Researcher: What is the starting design, and how does it sit on its target?

Modeller: It is a helical minibinder of 87 residues against HmuY from Dyadobacter. All structures and outcomes here are computed, with each effect judged from a predicted interface and none measured in a lab.

Researcher: These are the sequences I have.

Target: MLKSIIFSISTLMIPVMPEARDILPIKTSLEIISNPAKPEIKVIKDFSAATKPNTYNYISLLTGAEVSQEDARTNKWDLAFSGTTILVNGGTSGPGKGAALILEKPFDTVSEAPKEGYKTDDGSGNAIASGSGNSWYKYDMNVHAILPITGRTVVVRTAEGKLVKIEFISYYKGAPEDVPTEESKYYTFRYALADESGKF

Starting binder: MKKEKKKEMRKIIYKLLDKVFEDLKKRFEKKGIDLETFYELFFKHFMQMEDEFDEEFEENPPGFTEESIEKIVKKLKKDILEEFEKQ

The predicted pose of the binder on its target:
Amino acid sequence: MLKSIIFSISTLMIPVMPEARDILPIKTSLEIISNPAKPEIKVIKDFSAATKPNTYNYISLLTGAEVSQEDARTNKWDLAFSGTTILVNGGTSGPGKGAALILEKPFDTVSEAPKEGYKTDDGSGNAIASGSGNSWYKYDMNVHAILPITGRTVVVRTAEGKLVKIEFISYYKGAPEDVPTEESKYYTFRYALADESGKF
Amino acid sequence: MKKEKKKEMRKIIYKLLDKVFEDLKKRFEKKGIDLETFYELFFKHFMQMEDEFDEEFEENPPGFTEESIEKIVKKLKKDILEEFEKQ
């Protein structure tokens, strides 16, 4: 499982020569760094957002599984997708404690969930805002593609109050690296749950 | 195959969309409308066009042709120009 990746693999600071080394307590530093608990990273591939208008596909971030639309009015789901629109399970979109905020920080550098600043879905808009540049994605007019914004991490509070950091990877089926002529409306993203102290 | 035809039609519509984008950009610039406003309007209609392309292709893949693409792009251009006149 992903917890074993907690070792910070310093590539090393060193091919450190034992003889040249007046310089290297680095192994010791590496082992200390490699010891901190790291969150289990979960990956969702090709989750469909190809729905009719005003219809959503629902997912639980606890299980990583799709939730039936019959359960839309329950706390069983955490995110809902339709095209580029993402709902949280809270406010006007569901009965849960769901909320979100956007951090201008790369996923791997987010070590703690913010304590404040979460918004839910309400009459002023969704917690994960719609529109190019406003939350997780940008429309690139040169390639006619919807691309995740590099250096942004979405922090989601689940229906039951757990905190999750998310990096969106692709809006296209198969998460292609190049010009996206593949089917759009298929989300690939990775995420991690915070521990009880709010740490990743 | 159906999947490969859809990819080819998407390449064609994007090439036509490039031409429409540049034409509309020039029109907005001549009216003095800032590029940010144009980009937001274009993106809104791009998303609607994507939905229409997917719906029409899936409804009748053998009957989806370059003429279908021309109609879709003409509608996008028309809708953008109508909102342009409201600016």
């Amino acid at each position: 499982m992903l917890k074993s990746i907690i070792f910070s693999i310093s590539t090393l600071m060193i091919p450190v020569m034992p003889e040249a080394r007046d310089i290297l307590p680095i192994k010791t530093s590496l082992e200390i760094i490699s010891n901190p608990a790291k969150p289990e990273i979960k990956v969702i591939k090709d989750f469909s957002a190809a729905t009719k208008p005003n219809t959503y596909n629902y997912i639980s971030l606890l299980t990583g599984a799709e939730v039936s639309q019959e359960d839309a009015r329950t706390n069983k789901w955490d995110l809902a997708f339709s095209g580029t629109t993402i709902l949280v399970n809270g406010g006007t979109s569901g009965p849960g404690k769901g909320a979100a905020l956007i951090l201008e920080k790369p996923f791997d550098t987010v070590s703690e969930a913010p304590k404040e600043g979460y918004k839910t879905d309400d009459g002023s808009g969704n917690a994960i805002a719609s529109g190019s540049g406003n939350s997780w994605y940008k429309y690139d007019m040169n390639v006619h593609a919807i691309l995740p914004i590099t250096g942004r991490t979405v922090v989601v509070r689940t229906a039951e109050g757990k905190l999750v950091k998310i990096e969106f990877i692709s809006y296209y089926k198969g998460a292609p690296e190049d010009v996206p002529t593949e089917e759009s409306k298929y989300y690939t993203f990775r995420y991690a749950l915070a521990d009880e102290s709010g740490k990743f | 195959m159906k999947k490969e035809k859809k990819k080819e039609m998407r390449k064609i519509i994007y090439k036509l969309l490039d031409k429409v984008f540049e034409d509309l950009k020039k029109r907005f610039e001549k009216k003095g409308i800032d590029l940010e406003t144009f980009y937001e309007l274009f993106f809104k209609h791009f998303m609607q066009m994507e939905d229409e392309f997917d719906e029409e292709f899936e409804e009748n893949p053998p009957g989806f042709t370059e003429e279908s693409i021309e109609k879709i792009v003409k509608k996008l251009k028309k809708d953008i120009l109508e909102e342009f006149e409201k600016q």

Modeller: The binder's first two helices make the contacts. On helix 1, Y14, L17 and D18 meet target H144, while K6, K7, R10 and K11 engage the target loop from T181 to E183. On helix 2, F42, F43 and F46 gather around target Y139, and D51 pairs with target K185. Binder F21 and Y39 both touch target M141.

Researcher: What does I69A do? That isoleucine is on helix 3 and has no steady contact with the target.

Modeller: The mutant is superior by the score and becomes the parent sequence. Alanine makes no steady contact either, so the contacts leave the gain unexplained.

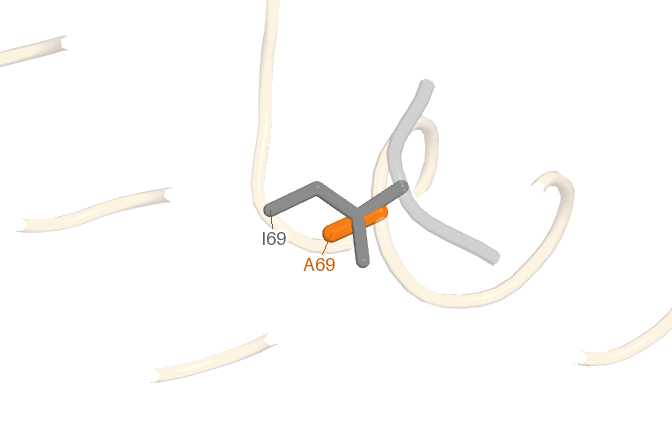
I69A, with no target residue near enough to draw; close-ups show old side chains in gray, new ones in orange and target residues in blue. Here and below, any dashes link polar atoms that lie close in one sampled model; the description keeps to bonds found in a majority of the models.

Researcher: What about K3E, Y39Q, F43Y and D51S together? K3 has no steady partner, Y39 touches target M141, F43 lies against S132, Y137, Y139 and I146, and D51 pairs with K185.

Modeller: Predicted affinity is far lower, so the parent sequence stays. Q39 hydrogen-bonds to the backbone of target Y139, and Y43 to target Y137. E3 pairs with target K173 but sits near the like-charged E183, and S51 gives up the salt bridge. Those electrostatic costs may contribute, though no single mutation can be blamed.

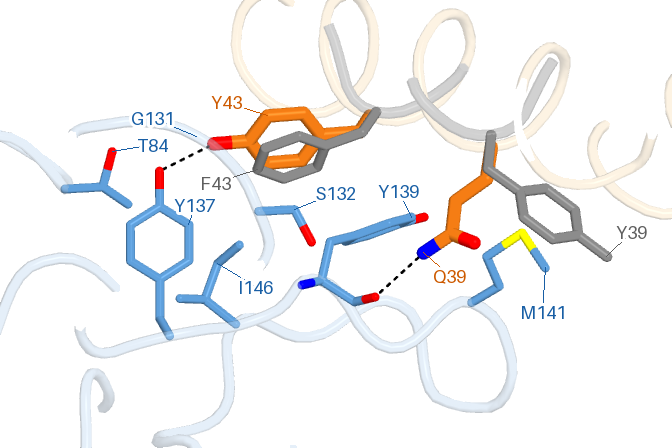
F43Y and Y39Q, with target residues including Y137, Y139 and M141.

Researcher: And F43H alone, changing the ring that rests on target S132, Y137, Y139 and I146?

Modeller: It is predicted to destabilize the complex greatly and is dropped. No reliable pose emerges, so I can only infer that a smaller, more polar ring suits this largely hydrophobic patch less well.

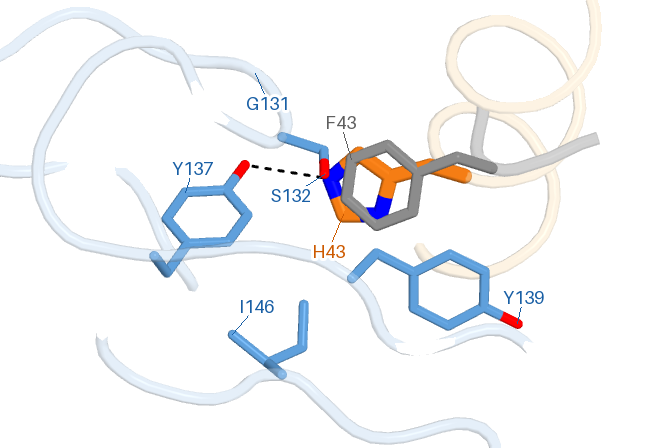
F43H, with target G131, S132, Y137, Y139 and I146.

Researcher: Suppose we combine K7R, Y14I, L17F and F46Y. K7 meets target T181 and E182, the other three touch H144, and F46 also touches Y139.

Modeller: This mutant is far inferior by the score and is set aside. Its placement on the target is uncertain. Reshaping three side chains around target H144 may spoil the fit, but their effects cannot be separated from each other or from K7R.

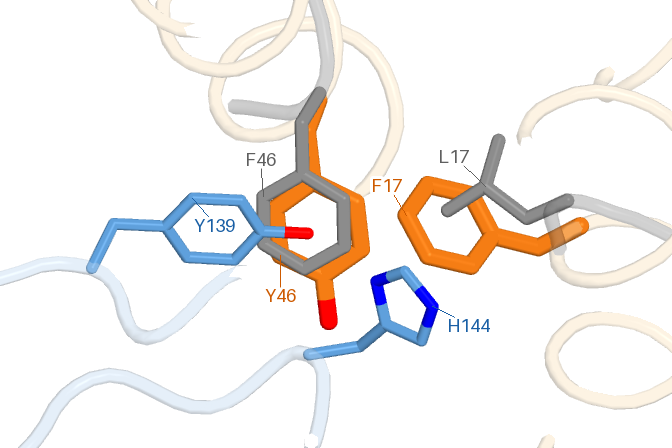
F46Y and L17F, with target Y139 and H144.

Researcher: How does F43M fare, putting a flexible chain where the ring meets the target's two tyrosines, S132 and I146?

Modeller: The modelled interface deteriorates sharply, and F43 stays. Methionine reaches target G131, S132 and Y139 but misses Y137 and I146. Binder K6 also loses target E183, and binder M47 loses I146. Hydrophobicity alone seems insufficient without the flat ring.

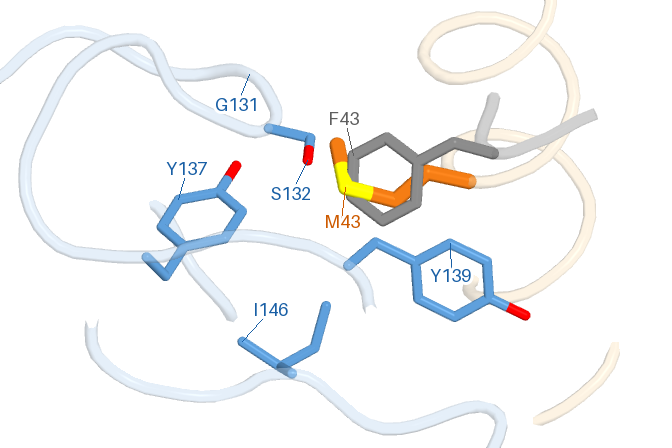
F43M, with target G131, S132, Y137, Y139 and I146.

Researcher: K6 lies against target E183 and forms a salt bridge with it. What happens with K6R?

Modeller: It is predicted to impair binding severely, so lysine is kept. Arginine only grazes E183, and binder R10 loses its packing and backbone hydrogen bond with target T181. The charge is unchanged, so the bulkier tip probably fits this loop poorly.

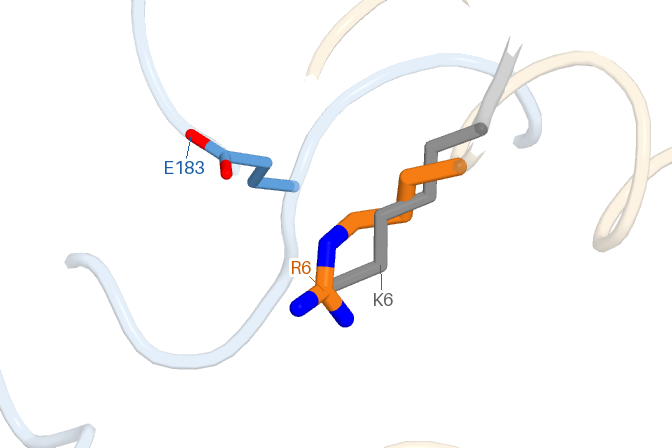
K6R, with target E183.

Researcher: What about F43W, a larger ring against target S132, Y137, Y139 and I146?

Modeller: Predicted affinity is much lower, and the parent sequence stands. There is no trustworthy pose to inspect, though the indole may be too large for the space.

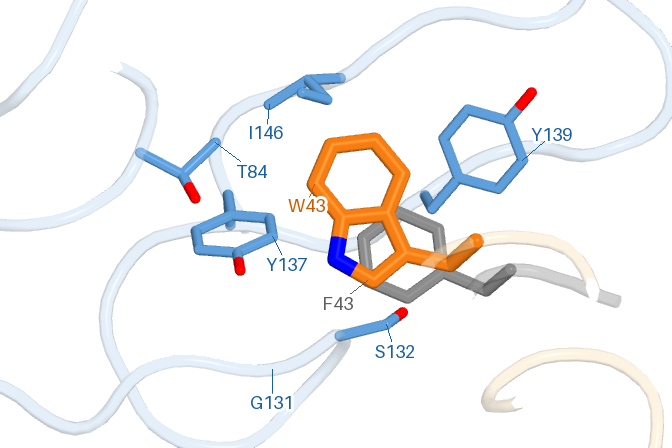
F43W, with target residues including Y137, Y139 and I146.

Researcher: And F43V, a short branched side chain at that same patch?

Modeller: By the score it is far inferior, and it is not carried forward. Valine touches only target S132 and Y139, and binder K6 no longer packs against E183. It is probably too short to span the patch.

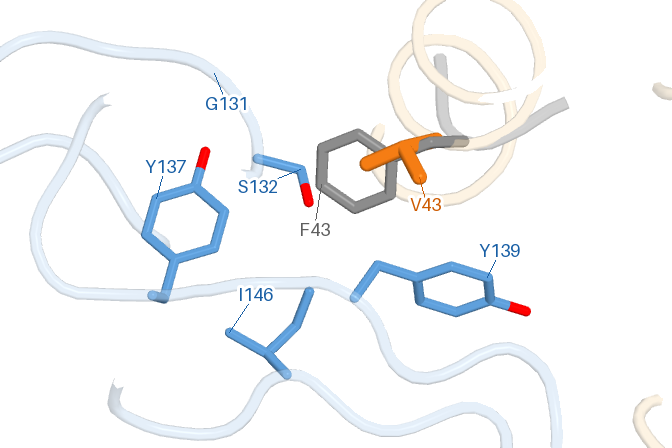
F43V, with target G131, S132, Y137, Y139 and I146.

Researcher: On helix 1, F21 rests on target M141. What does F21Q do?

Modeller: The modelled interface improves, making this the new parent sequence. Glutamine still touches M141, and binder F38 and F42 now pack against it too. Removing the bulky ring may let helix 2 settle around the methionine.

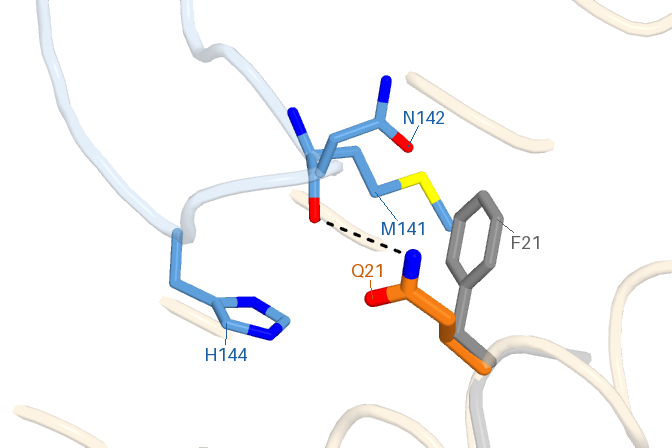
F21Q, with target M141, N142 and H144.

Researcher: With Q21 in place, how does F43H fare? The phenylalanine still touches target S132, Y137, Y139 and I146.

Modeller: Predicted affinity is lower, so F43 remains. This time there is a pose, in which histidine keeps the serine and both tyrosines but loses I146. That suggests it covers the hydrophobic patch less fully.

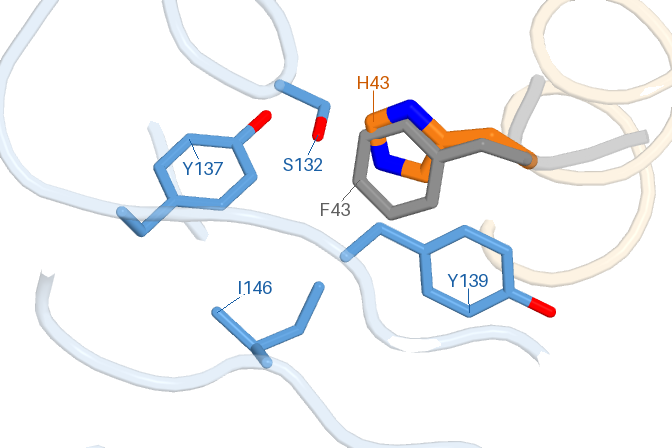
F43H, with target S132, Y137, Y139 and I146.

Researcher: F42 now lies against target Y139 and M141. What about F42S?

Modeller: The mutation is predicted to destabilize the complex and is discarded. Serine holds no steady contact, and its neighbours rearrange: binder F43 gains target G131 but loses I146, and binder F46 loses H144. The ring at 42 probably supports the surrounding aromatic cluster as well as making its own contacts.

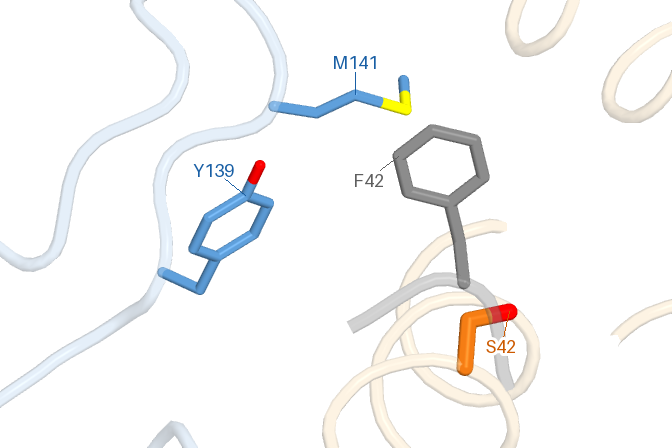
F42S, with target Y139 and M141.

Researcher: E50 only brushes target S184. What if E50R reverses its charge?

Modeller: That mutant is inferior by the score, leaving the parent sequence unchanged. Arginine hydrogen-bonds to S184, and binder R10 gains contact with target E183, so the contacts do not explain the decline. A positive charge may be unwelcome near target K185.

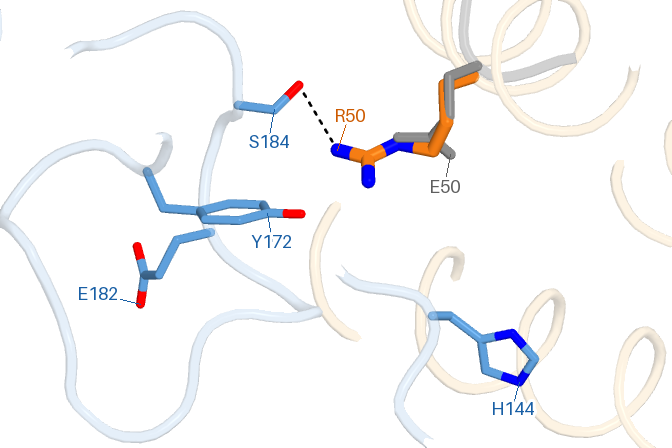
E50R, with target H144, Y172, E182 and S184.

Researcher: Consider L35Q, Y39H, M47L and E50D together. L35 has no steady contact, Y39 touches target M141, and M47 and E50 just graze T84 and S184, respectively.

Modeller: The set is predicted to improve binding, and all four enter the parent sequence. H39 keeps target M141, adds packing on Y139 and hydrogen-bonds to its backbone. D50 hydrogen-bonds to target S184, and binder D54 gains a salt bridge with K185. Q35 has no steady partner, and L47 only skims T84 and I146. The new polar contacts may help, but no one mutation can take the credit.

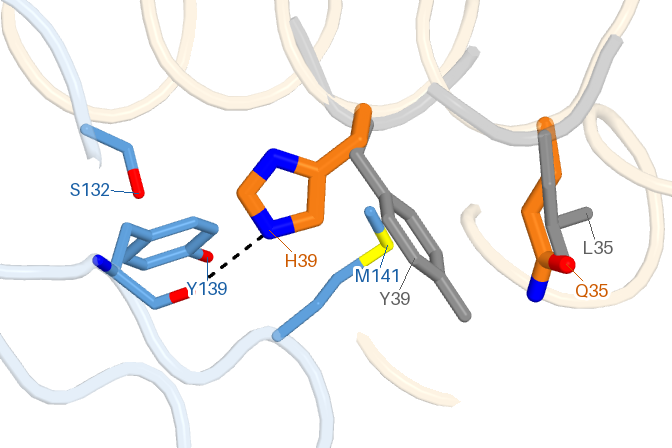
Y39H and L35Q, with target S132, Y139 and M141.

Researcher: In this background F43 touches target G131, S132, Y137, Y139 and I146. What does F43H do here?

Modeller: Predicted affinity is about the same, and the parent sequence keeps phenylalanine. Histidine again misses I146 but hydrogen-bonds to Y137, while binder L47 packs against target T84 and I146, and binder R10 bonds to the backbone of E182. These gains may compensate, which would explain why the same mutation costs more in the earlier backgrounds.

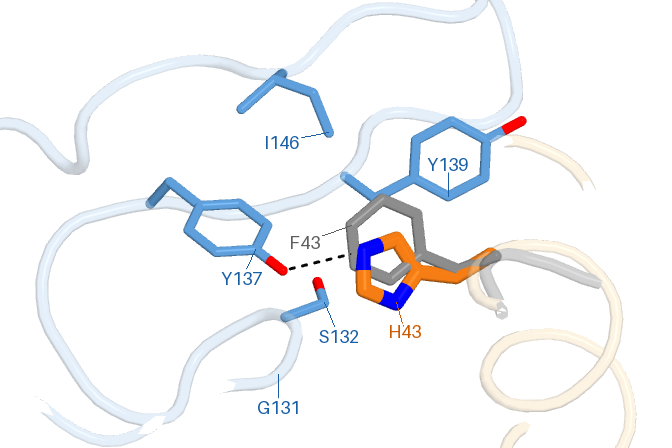
F43H, with target G131, S132, Y137, Y139 and I146.

Researcher: D18 hydrogen-bonds to target H144. How about D18S?

Modeller: The modelled interface is essentially unchanged, and D18 stays. Serine makes a hydrogen bond to the same histidine, suggesting that a small polar partner is enough and the negative charge is dispensable.

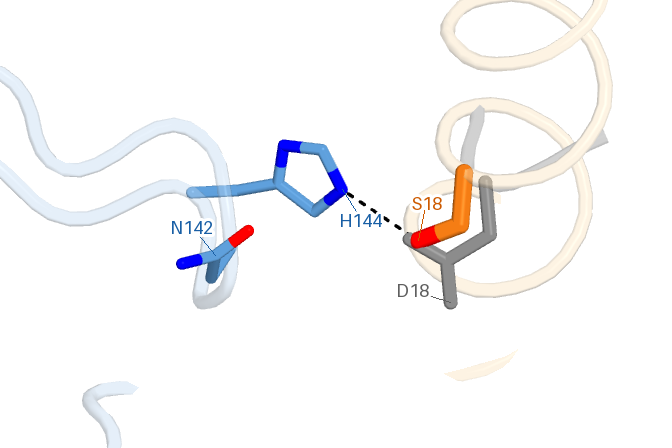
D18S, with target N142 and H144.

Researcher: What about F43Y by itself, adding a hydroxyl to the ring that meets target G131, S132, Y137, Y139 and I146?

Modeller: It is predicted to impair binding and is not adopted. Tyrosine keeps all those contacts and adds a hydrogen bond to Y137, so lost contacts are not the explanation. Stripping water from the hydroxyl may cost more than the bond returns.

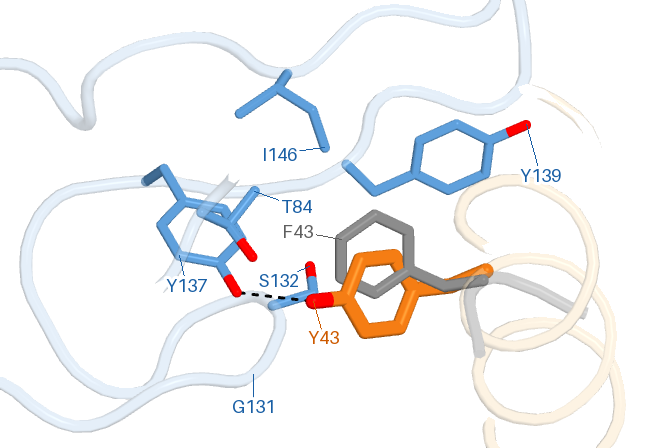
F43Y, with target residues including Y137, Y139 and I146.

Researcher: And S68D, on helix 3, where serine has no steady target contact?

Modeller: The two are about level by the score, so S68 is retained. Aspartate also has no steady partner, which fits a position away from the interface.

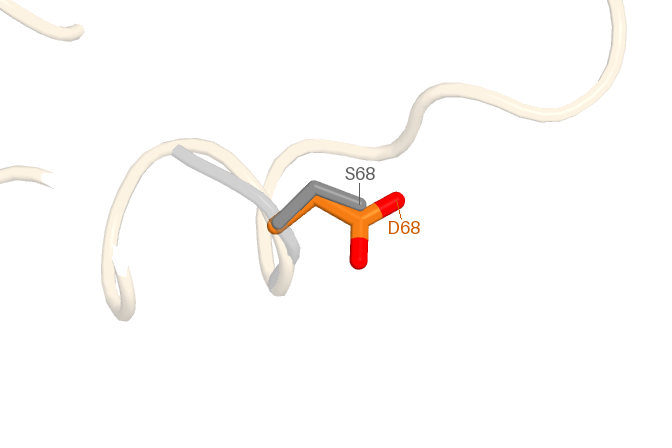
S68D, with no target residue near enough to draw.

Researcher: Which design comes out best overall?

Modeller: The one carrying I69A, F21Q, L35Q, Y39H, M47L and E50D. It is far superior to the start by the score, and its interface is predicted with confidence.

Its sequence is: MKKEKKKEMRKIIYKLLDKVQEDLKKRFEKKGIDQETFHELFFKHFLQMDDEFDEEFEENPPGFTEESAEKIVKKLKKDILEEFEKQ

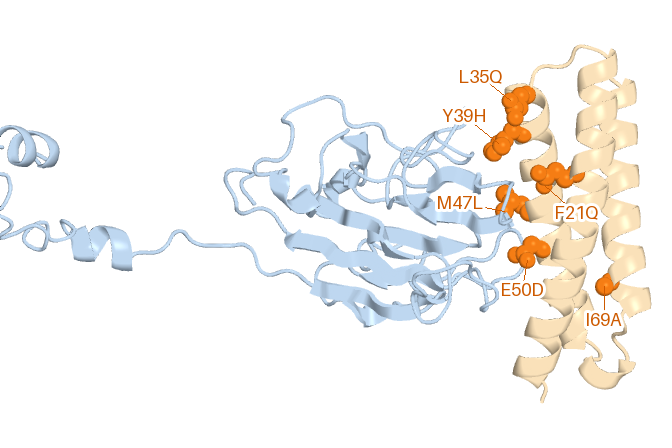
The final complex, with the target in pale blue, the binder in pale orange and side chains that differ from the start as orange spheres.

Researcher: So what does this target want from a binder?

Modeller: The predictions favor an aromatic cluster of binder F42, F43 and F46 around target Y139. Phenylalanine suits position 43, where it also reaches Y137 and I146. Methionine, valine, tryptophan and tyrosine all fare worse there, and histidine draws level only in the last background. Serine at 42 is also best avoided.

Around target M141, they favor glutamine over phenylalanine at binder position 21, with F38, H39 and F42 close by. Target H144 is met by binder Y14, L17 and F46, plus a small hydrogen-bonding residue at 18, either aspartate or serine.

Along the target loop from T181 to K185, the best design presents basic K6, K7, R10 and K11 at one end and acidic D50, D51 and D54 at the other. H39 and D50 have support only as part of a group. The predictions disfavor arginine at 6 or 50, and they show that an added hydrogen bond does not by itself make a better design.